# Antibody Fv design against a DsrE family protein from an unclassified Caldivirga

Target sequence: MVKVLFLIMSGDQKMDLALRMAAASVANKRFDDLKVIFFGPSQERLLNLQGQAKEDFDMLLKSGNVDSACVNYAKGKGIDSSLLKLKLDLKPAGDRLAYYVNNGYQVLTF

Starting Fv, numbered sequentially along each chain: VH: QVQLVQSGAEVKKPGASVKVSCKASGYTFTGDDMHWVRQAPGQRPEWMGWISTSSDETKYSQKFQDRVNLTRDTSASTVFMELINLRFEDTAIYYCIRDTPDQPWGQGTLVTVSS VL: EIVLTQSPLSLPVTLGQPASISCRSSQDSDDEDEVYFMNWFQQRPGQSPRRLIYKDDMRVSGVPDRFSGSGSGTDFTLRISRVEAEDIGVYYCMQSSPDLQTFGQGTRLEIK

Co-folded model of the target and the binder:
């Protein structure tokens, strides 16, 4: 099976659907590995997630399937401390994306 | 499998310097930061600093900032820790550490400072 | 400067019984300017430390579920629900931020 990276950028319902699909994919072992990077507007939406999307995010975080959110975007928006309190790692998104691509992950963008 | 392989043990005199290498394998070198920690015999680990493997950005603990230099060679998948003006209390095992949740440690490099 | 105080420093236990190790920090983990997390490490004799718990209460993959971390603010605890022979070693708490890691003095866990 393949390894996938969910690059979640959208700060709207598209993000919620991506989280639902990621959480379901982990629970059903659809891939050899699944990682999530948050980059851009999705990082702001993380601070206000509710309902199923919040549950899906919390499950993905607890299971080690969330890699990071972008540190530069977070600092530029002044939300870096708030995102760290969600127990996210903050890293340069470009470096993390390159890491996964160079390790054979297929990238899915939302 | 992820491996961090460090250079061999060193014996140095006070006032000398030492440069310890840490070669990464089993993953793509750039993208994860590398930390350095030392542990003197019978003592707690002591954090020395970190280096970005992507940008060369570094942070050093206040205790070591005037004596430690962290560098990287991306073509060799290697980070280096140089400690100058060695003292007897610098005798310790020095570890490189990959900044991931499981935080793999290198095998350690014993640096002995003796006259 | 951050100071971590572990207690006890020596912890003799009976196999199969629970064990708890406390770590008190001079730095509140929920500081307004910086976010700090507690970590717990196990160092078996002759080995490098390995991380068991990160971000206060998150268990590293492959660490048995008998290990758990809890706490907030300045007071943190590592619990082992049932001690096994392989759990012998020294346990360190470590408080981290992006710019600083500080280790506690260690707790030696031994079988009675």
């Amino acid at each position: 099976m393949v390894k996938v990276l969910f690059l979640i950028m959208s700060g709207d319902q598209k993000m919620d659907l991506a989280l639902r699909m990621a959480a379901a994919s982990v629970a059903n072992k659809r891939f050899d590995d699944l990682k999530v990077i948050f980059f851009g507007p999705s990082q702001e939406r993380l601070l206000n997630l509710q309902g199923q999307a919040k549950e899906d995010f919390d499950m993905l975080l607890k299971s080690g399937n969330v890699d990071s959110a972008c540190v530069n975007y977070a600092k530029g928006k002044g939300i870096d401390s708030s995102l760290l309190k969600l127990k996210l790692d903050l890293k340069p998104a470009g470096d993390r994306l390159a890491y996964y691509v160079n390790n054979g992950y297929q990238v899915l963008t939302f | 499998q992820v491996q961090l392989v460090q250079s061999g043990a060193e014996v140095k005199k006070p006032g000398a310097s030492v440069k310890v290498s840490c070669k990464a394998s089993g993953y793509t070198f750039t993208g994860d930061d590398m930390h350095w920690v030392r542990q003197a015999p019978g003592q707690r680990p002591e954090w020395m600093g970190w280096i970005s493997t992507s940008s060369d950005e570094t942070k050093y603990s206040q205790k070591f900032q005037d004596r430690v230099n962290l560098t990287r060679d991306t073509s060799a998948s290697t980070v280096f820790m140089e400690l100058i003006n060695l003292r007897f209390e610098d005798t310790a095992i020095y570890y490189c550490i990959r900044d991931t949740p499981d935080q793999p440690w290198g095998q350690g490099t014993l640096v002995t400072v003796s006259s | 400067e951050i100071v971590l105080t572990q207690s006890p420093l020596s912890l003799p236990v009976t196999l199969g019984q629970p064990a708890s190790i406390s770590c008190r920090s001079s730095q509140d983990s929920d500081d307004e300017d910086e976010v700090y997390f507690m970590n717990w490490f196990q160092q078996r004799p002759g080995q490098s430390p390995r991380r068991l718990i990160y971000k206060d209460d998150m268990r590293v993959s492959g660490v048995p579920d008998r290990f758990s971390g809890s706490g907030s603010g300045t007071d943190f605890t590592l619990r082992i629900s049932r001690v096994e022979a392989e759990d012998i070693g020294v346990y360190y708490c470590m408080q981290s931020s992006p710019d600083l890691q500080t280790f506690g003095q260690g707790t030696r866990l031994e079988i009675k």

All structures and binding outcomes here are computed predictions, not measurements.

## Round 1: light M58F

Is light M58F likely to be harmful to binding?

Result: No, it is likely beneficial, and the variant becomes the working design. Light Met58, in CDR-L2, packs against target Leu61 and Lys87. Phenylalanine keeps both contacts and also reaches target Lys62, although light Val35 loses touch with target Ser81. A broad, flat ring probably suits this patch, where a leucine and the hydrocarbon stems of the lysines offer a nonpolar surface.

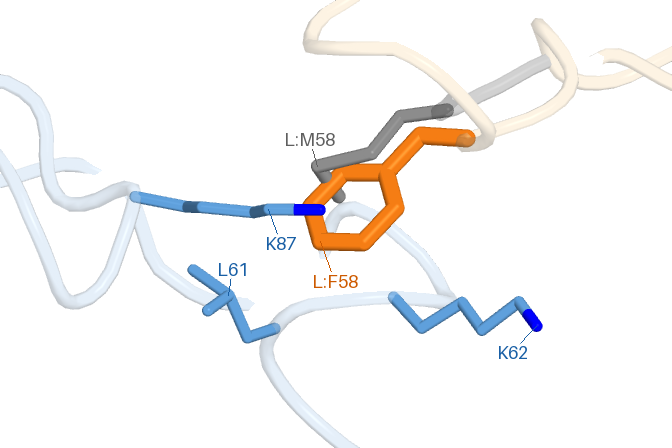
Light M58F beside target Leu61, Lys62 and Lys87, with the old side chain in gray, the new one in orange and target residues in blue. Throughout, dashed lines are the polar contacts of just the one model drawn; the text counts only contacts that most of the models share.

## Round 2: heavy S54K and light F58D

In the computational model, do heavy S54K and light F58D tighten or loosen the complex?

Result: They loosen it greatly, and both are discarded. In CDR-H2, heavy Lys54 rests against target Asp95, which the serine only grazed. Light Asp58 forms salt bridges with target Lys62 and Lys87 but gives up the ring's packing on Leu61 and Lys62.

Elsewhere, light Val35 regains target Ser81, while heavy Asp32 loses its salt bridge to target Arg96 and heavy Arg98 its hydrogen bond to target Tyr99. Exposed charge pairs may be a poor trade for nonpolar packing, though the two substitutions cannot be judged separately.

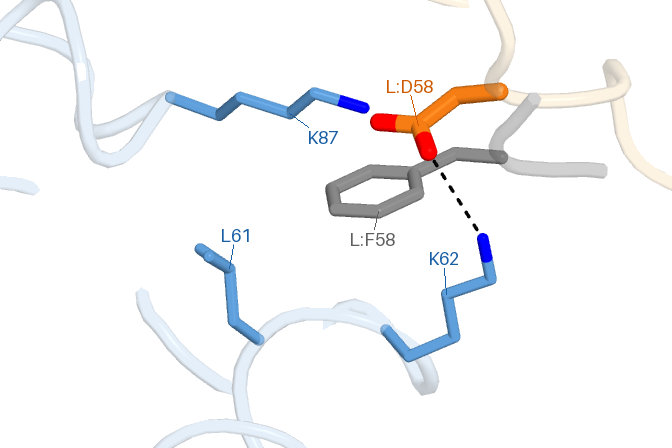
Light F58D with target Leu61, Lys62 and Lys87.

## Round 3: heavy G31D

Is predicted binding impaired by heavy G31D?

Result: No, it is roughly preserved, and the working design keeps its glycine. The backbone of heavy Gly31, in CDR-H1, hydrogen-bonds to target Arg96, whereas aspartate merely brushes target Tyr99. Heavy Thr28 loses its contacts with target Tyr99 and Asn103, and heavy Asp32 its salt bridge to Arg96. A new salt bridge between light Asp57 and target Lys62 may partly offset these losses.

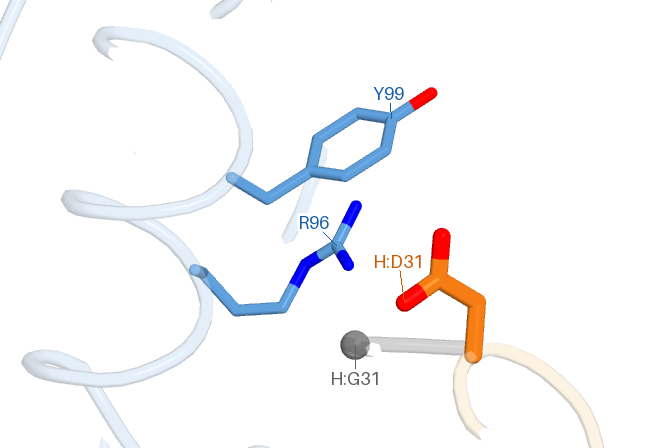
Heavy G31D with target Arg96 and Tyr99.

## Round 4: light Y54S and light K55I

Are light Y54S and light K55I likely to harm binding?

Result: Yes, they are likely very harmful, and neither is kept. The variant has no reliably predicted placement on the target, so only the old contacts can be described. Light Tyr54, a framework residue, lightly touches target Gly64. Light Lys55, in CDR-L2, packs against target Lys87, makes backbone-mediated hydrogen bonds with it and forms a salt bridge with target Asp89.

Isoleucine has neither the charge nor the side-chain hydrogen-bond donor of lysine, which could explain the result. Removing the tyrosine ring may also undermine the loop.

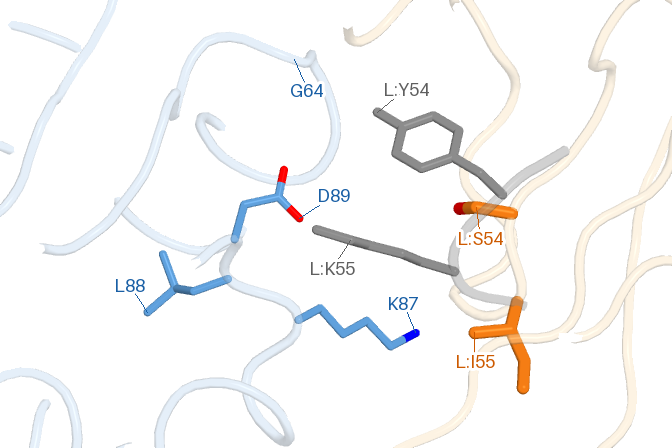
Light K55I and Y54S, laid onto the earlier design's pose, with target Gly64, Lys87, Leu88 and Asp89.

## Round 5: light F37P

Does light F37P tighten or loosen the modelled complex?

Result: It loosens the complex, so phenylalanine stays. Light Phe37, in CDR-L1, lies against target Lys87, but proline makes no lasting contact. Heavy Thr28 also comes away from target Tyr99. The small proline probably cannot cover the lysine as an aromatic ring does, and it may distort the loop as well.

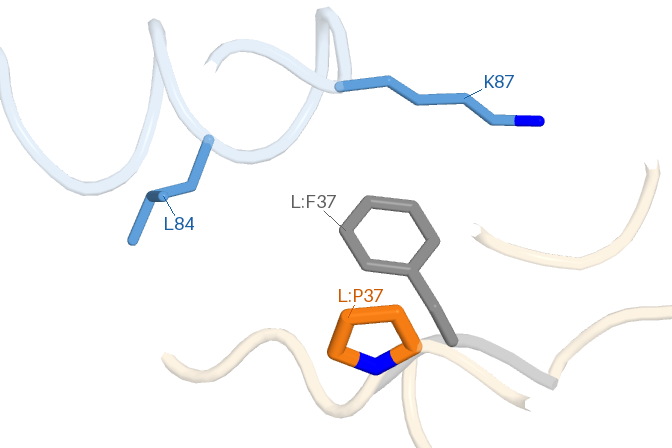
Light F37P with target Leu84 and Lys87.

## Round 6: heavy D33W and light D33K

Is predicted binding impaired by heavy D33W together with light D33K?

Result: Not at all; it is enhanced, and both enter the working design. Neither aspartate holds a consistent contact with the target. Heavy Trp33, in CDR-H1, now packs against target Lys91 and Pro92, while light Lys33, in CDR-L1, just reaches target Ser81. Tryptophan's large face is well suited to a proline ring and a lysine stem, but this round alone cannot apportion the gain.

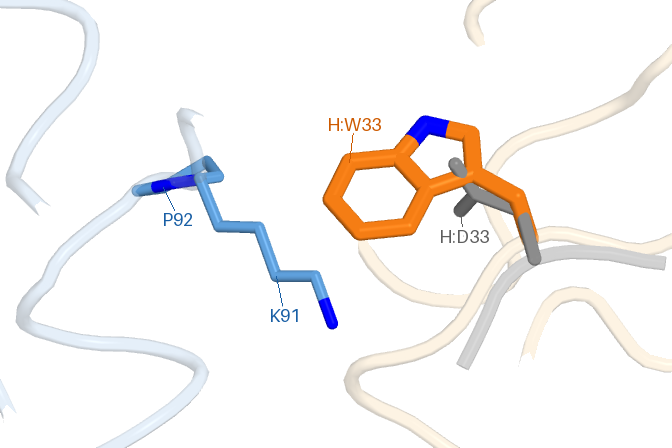
Heavy D33W with target Lys91 and Pro92.

## Round 7: light L100P

Is light L100P likely to be harmful to binding?

Result: Yes, it is likely harmful, and leucine is retained. Neither residue at this CDR-L3 position makes steady contact with the target, so the contacts do not explain the loss. Proline restricts the backbone and might change the loop's shape.

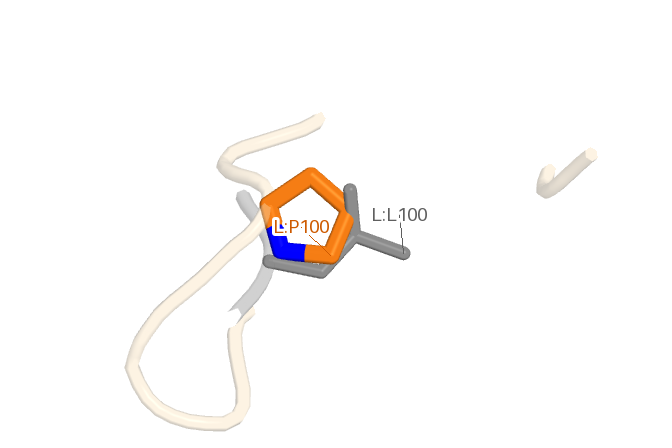
Light L100P, with no target residue near enough to be drawn.

## Round 8: light D57Y

In the model, does light D57Y tighten or loosen the complex?

Result: It loosens the complex considerably and is dropped. Light Asp57, in CDR-L2, forms a salt bridge with target Lys87, and tyrosine replaces this with packing. Light Asp56 takes over the salt bridge, but light Lys55 loses its backbone hydrogen bond to Lys87, and heavy Trp33 leaves target Lys91 and Pro92. A small acid seems to fit here, whereas a bulky ring may shift the whole Fv.

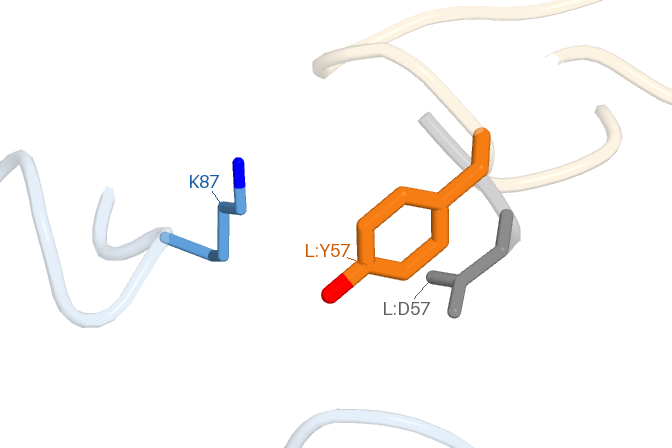
Light D57Y with target Lys87.

## Round 9: heavy G31P

Is predicted binding impaired by heavy G31P?

Result: Yes, it is impaired, and glycine remains. Heavy Pro31 packs against target Asp95, but the backbone hydrogen bond to target Arg96 disappears, and heavy Trp33 loses target Pro92. Aspartate at this position gave up the same hydrogen bond at little predicted cost. The likelier problem is therefore proline's rigidity, which may move the nearby tryptophan.

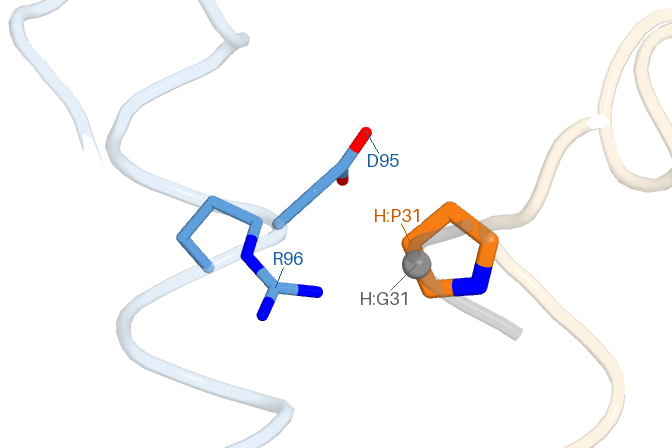
Heavy G31P with target Asp95 and Arg96.

## Round 10: heavy D32S and light F37N

Are heavy D32S and light F37N likely to harm binding?

Result: Yes, the expected harm is large, and both are set aside. Heavy position 32, in CDR-H1, only skims target Arg96 as either aspartate or serine. Light Asn37 loses the ring's contact with target Lys87, and heavy Trp33 comes off target Lys91 and Pro92. The result agrees with round 5 in suggesting a need for the ring, although the lost heavy-chain charge could contribute too.

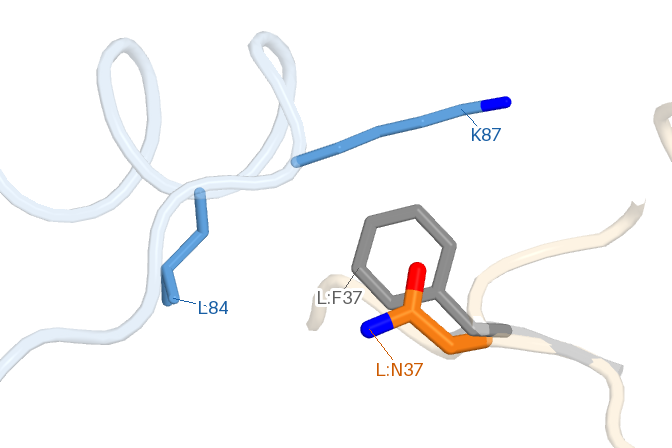
Light F37N with target Leu84 and Lys87.

## Round 11: light D31W

Does light D31W tighten or loosen the modelled complex?

Result: Neither; the complex is about unchanged, and the substitution is not adopted. Light Asp31, in CDR-L1, has only a glancing contact with target Lys85, and tryptophan finds no regular partner. A large ring apparently adds little without a surface to lie on.

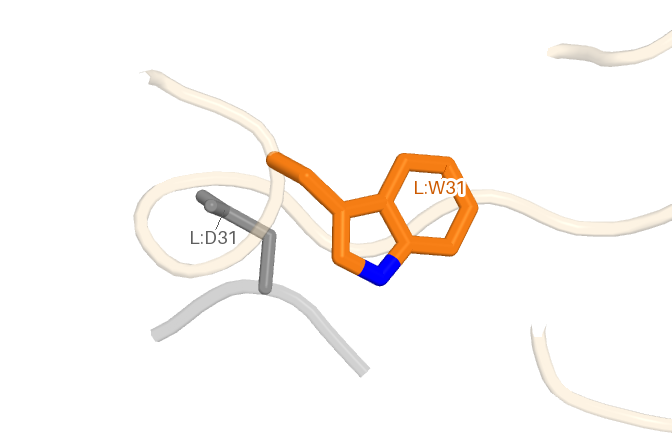
Light D31W, with the old binder laid onto the new pose and no target residue near enough to be drawn.

## Round 12: light V35L

Is predicted binding impaired by light V35L?

Result: Yes, severely, so valine stays. Both side chains pack against target Leu84 and Lys85 from CDR-L1, and the contacts do not account for the difference. Leucine is longer and branches farther from the backbone, so it may fit this helical surface or its own loop less well.

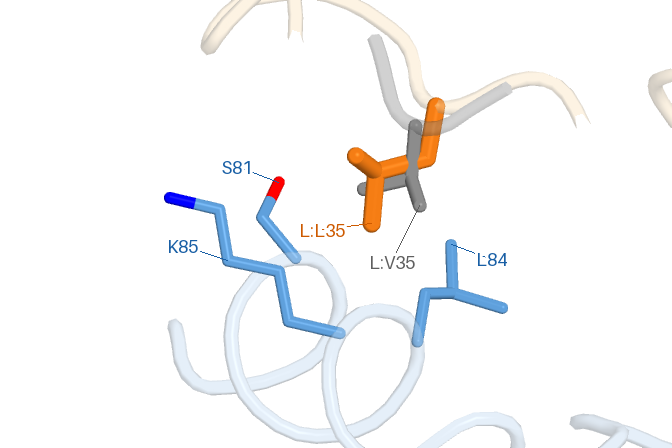
Light V35L with target Ser81, Leu84 and Lys85.

## Round 13: heavy R98V and light F37N

Are heavy R98V and light F37N likely to harm binding?

Result: Yes, they are likely very harmful, and the working design stands. Heavy Arg98, at the base of CDR-H3, hydrogen-bonds to target Tyr99, which valine's short nonpolar side chain cannot do. Light Asn37 again fails to hold target Lys87. Heavy Trp33 loses target Lys91 and Pro92, and heavy Thr28 loses Tyr99.

New contacts link heavy Tyr27 to target Tyr99, heavy Ser54 to target Asp95 and light Asp57 to target Lys62, but apparently do not compensate. Since light F37N is never tried alone, the arginine's share is uncertain.

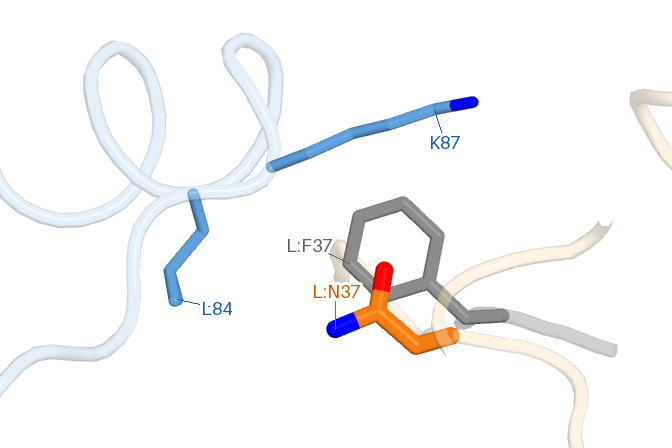
Light F37N with target Leu84 and Lys87.

## Round 14: heavy W33D

In the model, does heavy W33D tighten or loosen the complex?

Result: It loosens the complex, and tryptophan is kept. Restoring the original aspartate removes the packing against target Lys91 and Pro92. Light Lys33 is still present, so this isolates the tryptophan as a contributor to the gain in round 6. The patch appears to favor a broad ring over an acid, despite its lysine.

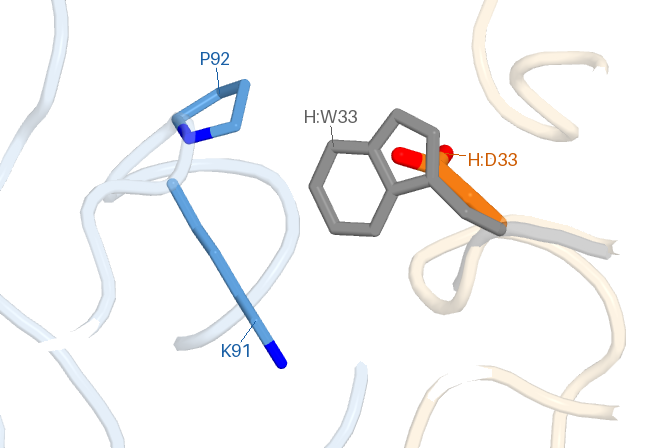
Heavy W33D with target Lys91 and Pro92.

## Round 15: heavy Y27N

Is predicted binding impaired by heavy Y27N?

Result: Yes, it is impaired, and tyrosine stays. Heavy Tyr27, in CDR-H1, makes marginal contact with target Tyr99, while asparagine hydrogen-bonds to the backbone of target Asn102. Heavy Ser54 gains a hydrogen bond to target Asp95, but heavy Thr28 loses its bond to target Asn103, and heavy Trp33 loses target Lys91 and Pro92. The tyrosine may matter mainly by holding the loop in shape.

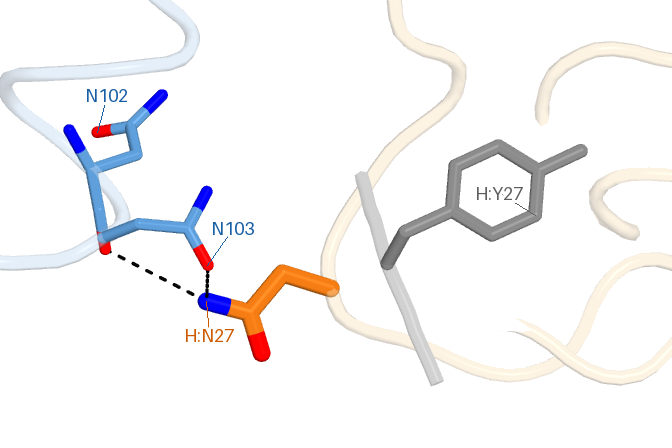
Heavy Y27N, with the old binder laid onto the new pose, beside target Asn102 and Asn103.

## Round 16: heavy M34F

Is heavy M34F likely to be harmful to binding?

Result: No, it is likely beneficial, and it joins the working design. Neither residue at this CDR-H1 position has a stable target contact, but its neighbors rearrange. Heavy Tyr27 now packs against target Tyr99. Heavy Thr28 trades its packing on Tyr99 and a hydrogen bond to target Asn103 for packing on target Asn102 and a hydrogen bond to that residue's backbone. Phenylalanine probably acts indirectly, by reseating the loop.

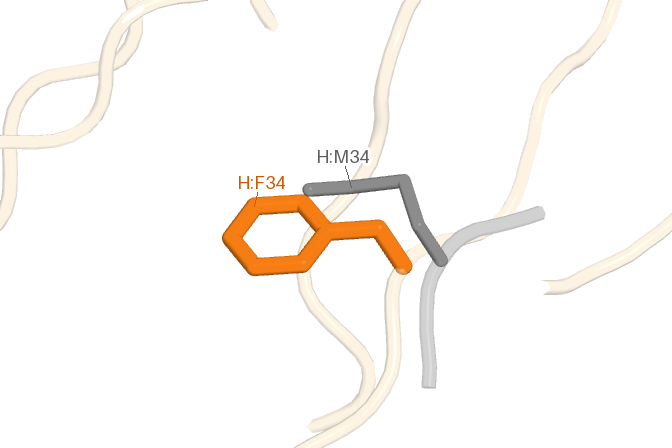
Heavy M34F, with no target residue near enough to be drawn.

## The resulting design

The best design carries heavy D33W and M34F with light D33K and M58F. Its interface is confidently modelled, and it is predicted to bind far better than the starting Fv.

Final sequence: VH: QVQLVQSGAEVKKPGASVKVSCKASGYTFTGDWFHWVRQAPGQRPEWMGWISTSSDETKYSQKFQDRVNLTRDTSASTVFMELINLRFEDTAIYYCIRDTPDQPWGQGTLVTVSS VL: EIVLTQSPLSLPVTLGQPASISCRSSQDSDDEKEVYFMNWFQQRPGQSPRRLIYKDDFRVSGVPDRFSGSGSGTDFTLRISRVEAEDIGVYYCMQSSPDLQTFGQGTRLEIK

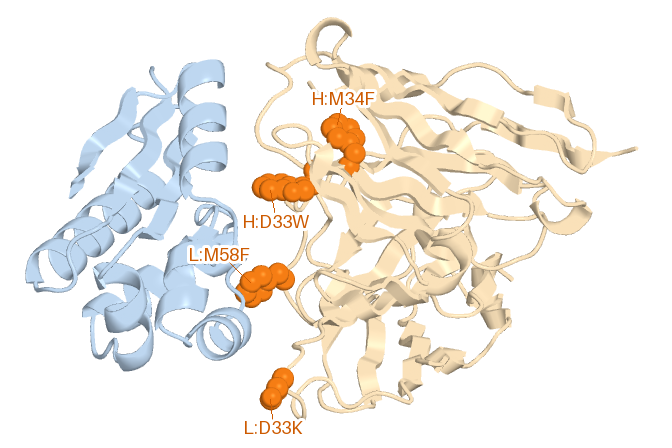
The whole final complex, with the target in pale blue, the binder in pale orange and side chains that differ from the start as orange spheres.

## What does this target want from a binder?

On the light chain, the predictions favor a mix of rings and charges around target Lys87. Phe37 and Phe58 pack against it, with Phe58 also covering target Leu61 and Lys62. Asp57 supplies the opposite charge, and Lys55 links the Lys87 backbone with target Asp89. Against target Leu84 and Lys85, the compact light Val35 is preferred to leucine.

On the heavy chain, they favor a large aromatic at position 33, where tryptophan covers target Lys91, Pro92 and Arg96. Tyr27 and Thr30 pack against target Tyr99, and Arg98 hydrogen-bonds to it. Thr28 engages target Asn102 and, through its own backbone, Asn103. Gly31 bonds to target Arg96, and Phe34 seems to support the loop.

The predictions argue against proline at heavy 31, light 37 and light 100, extra bulk at light 35 or 57, and small polar replacements for the interface rings. New salt bridges or hydrogen bonds do not ensure a gain, especially when heavy Trp33 loses its packing.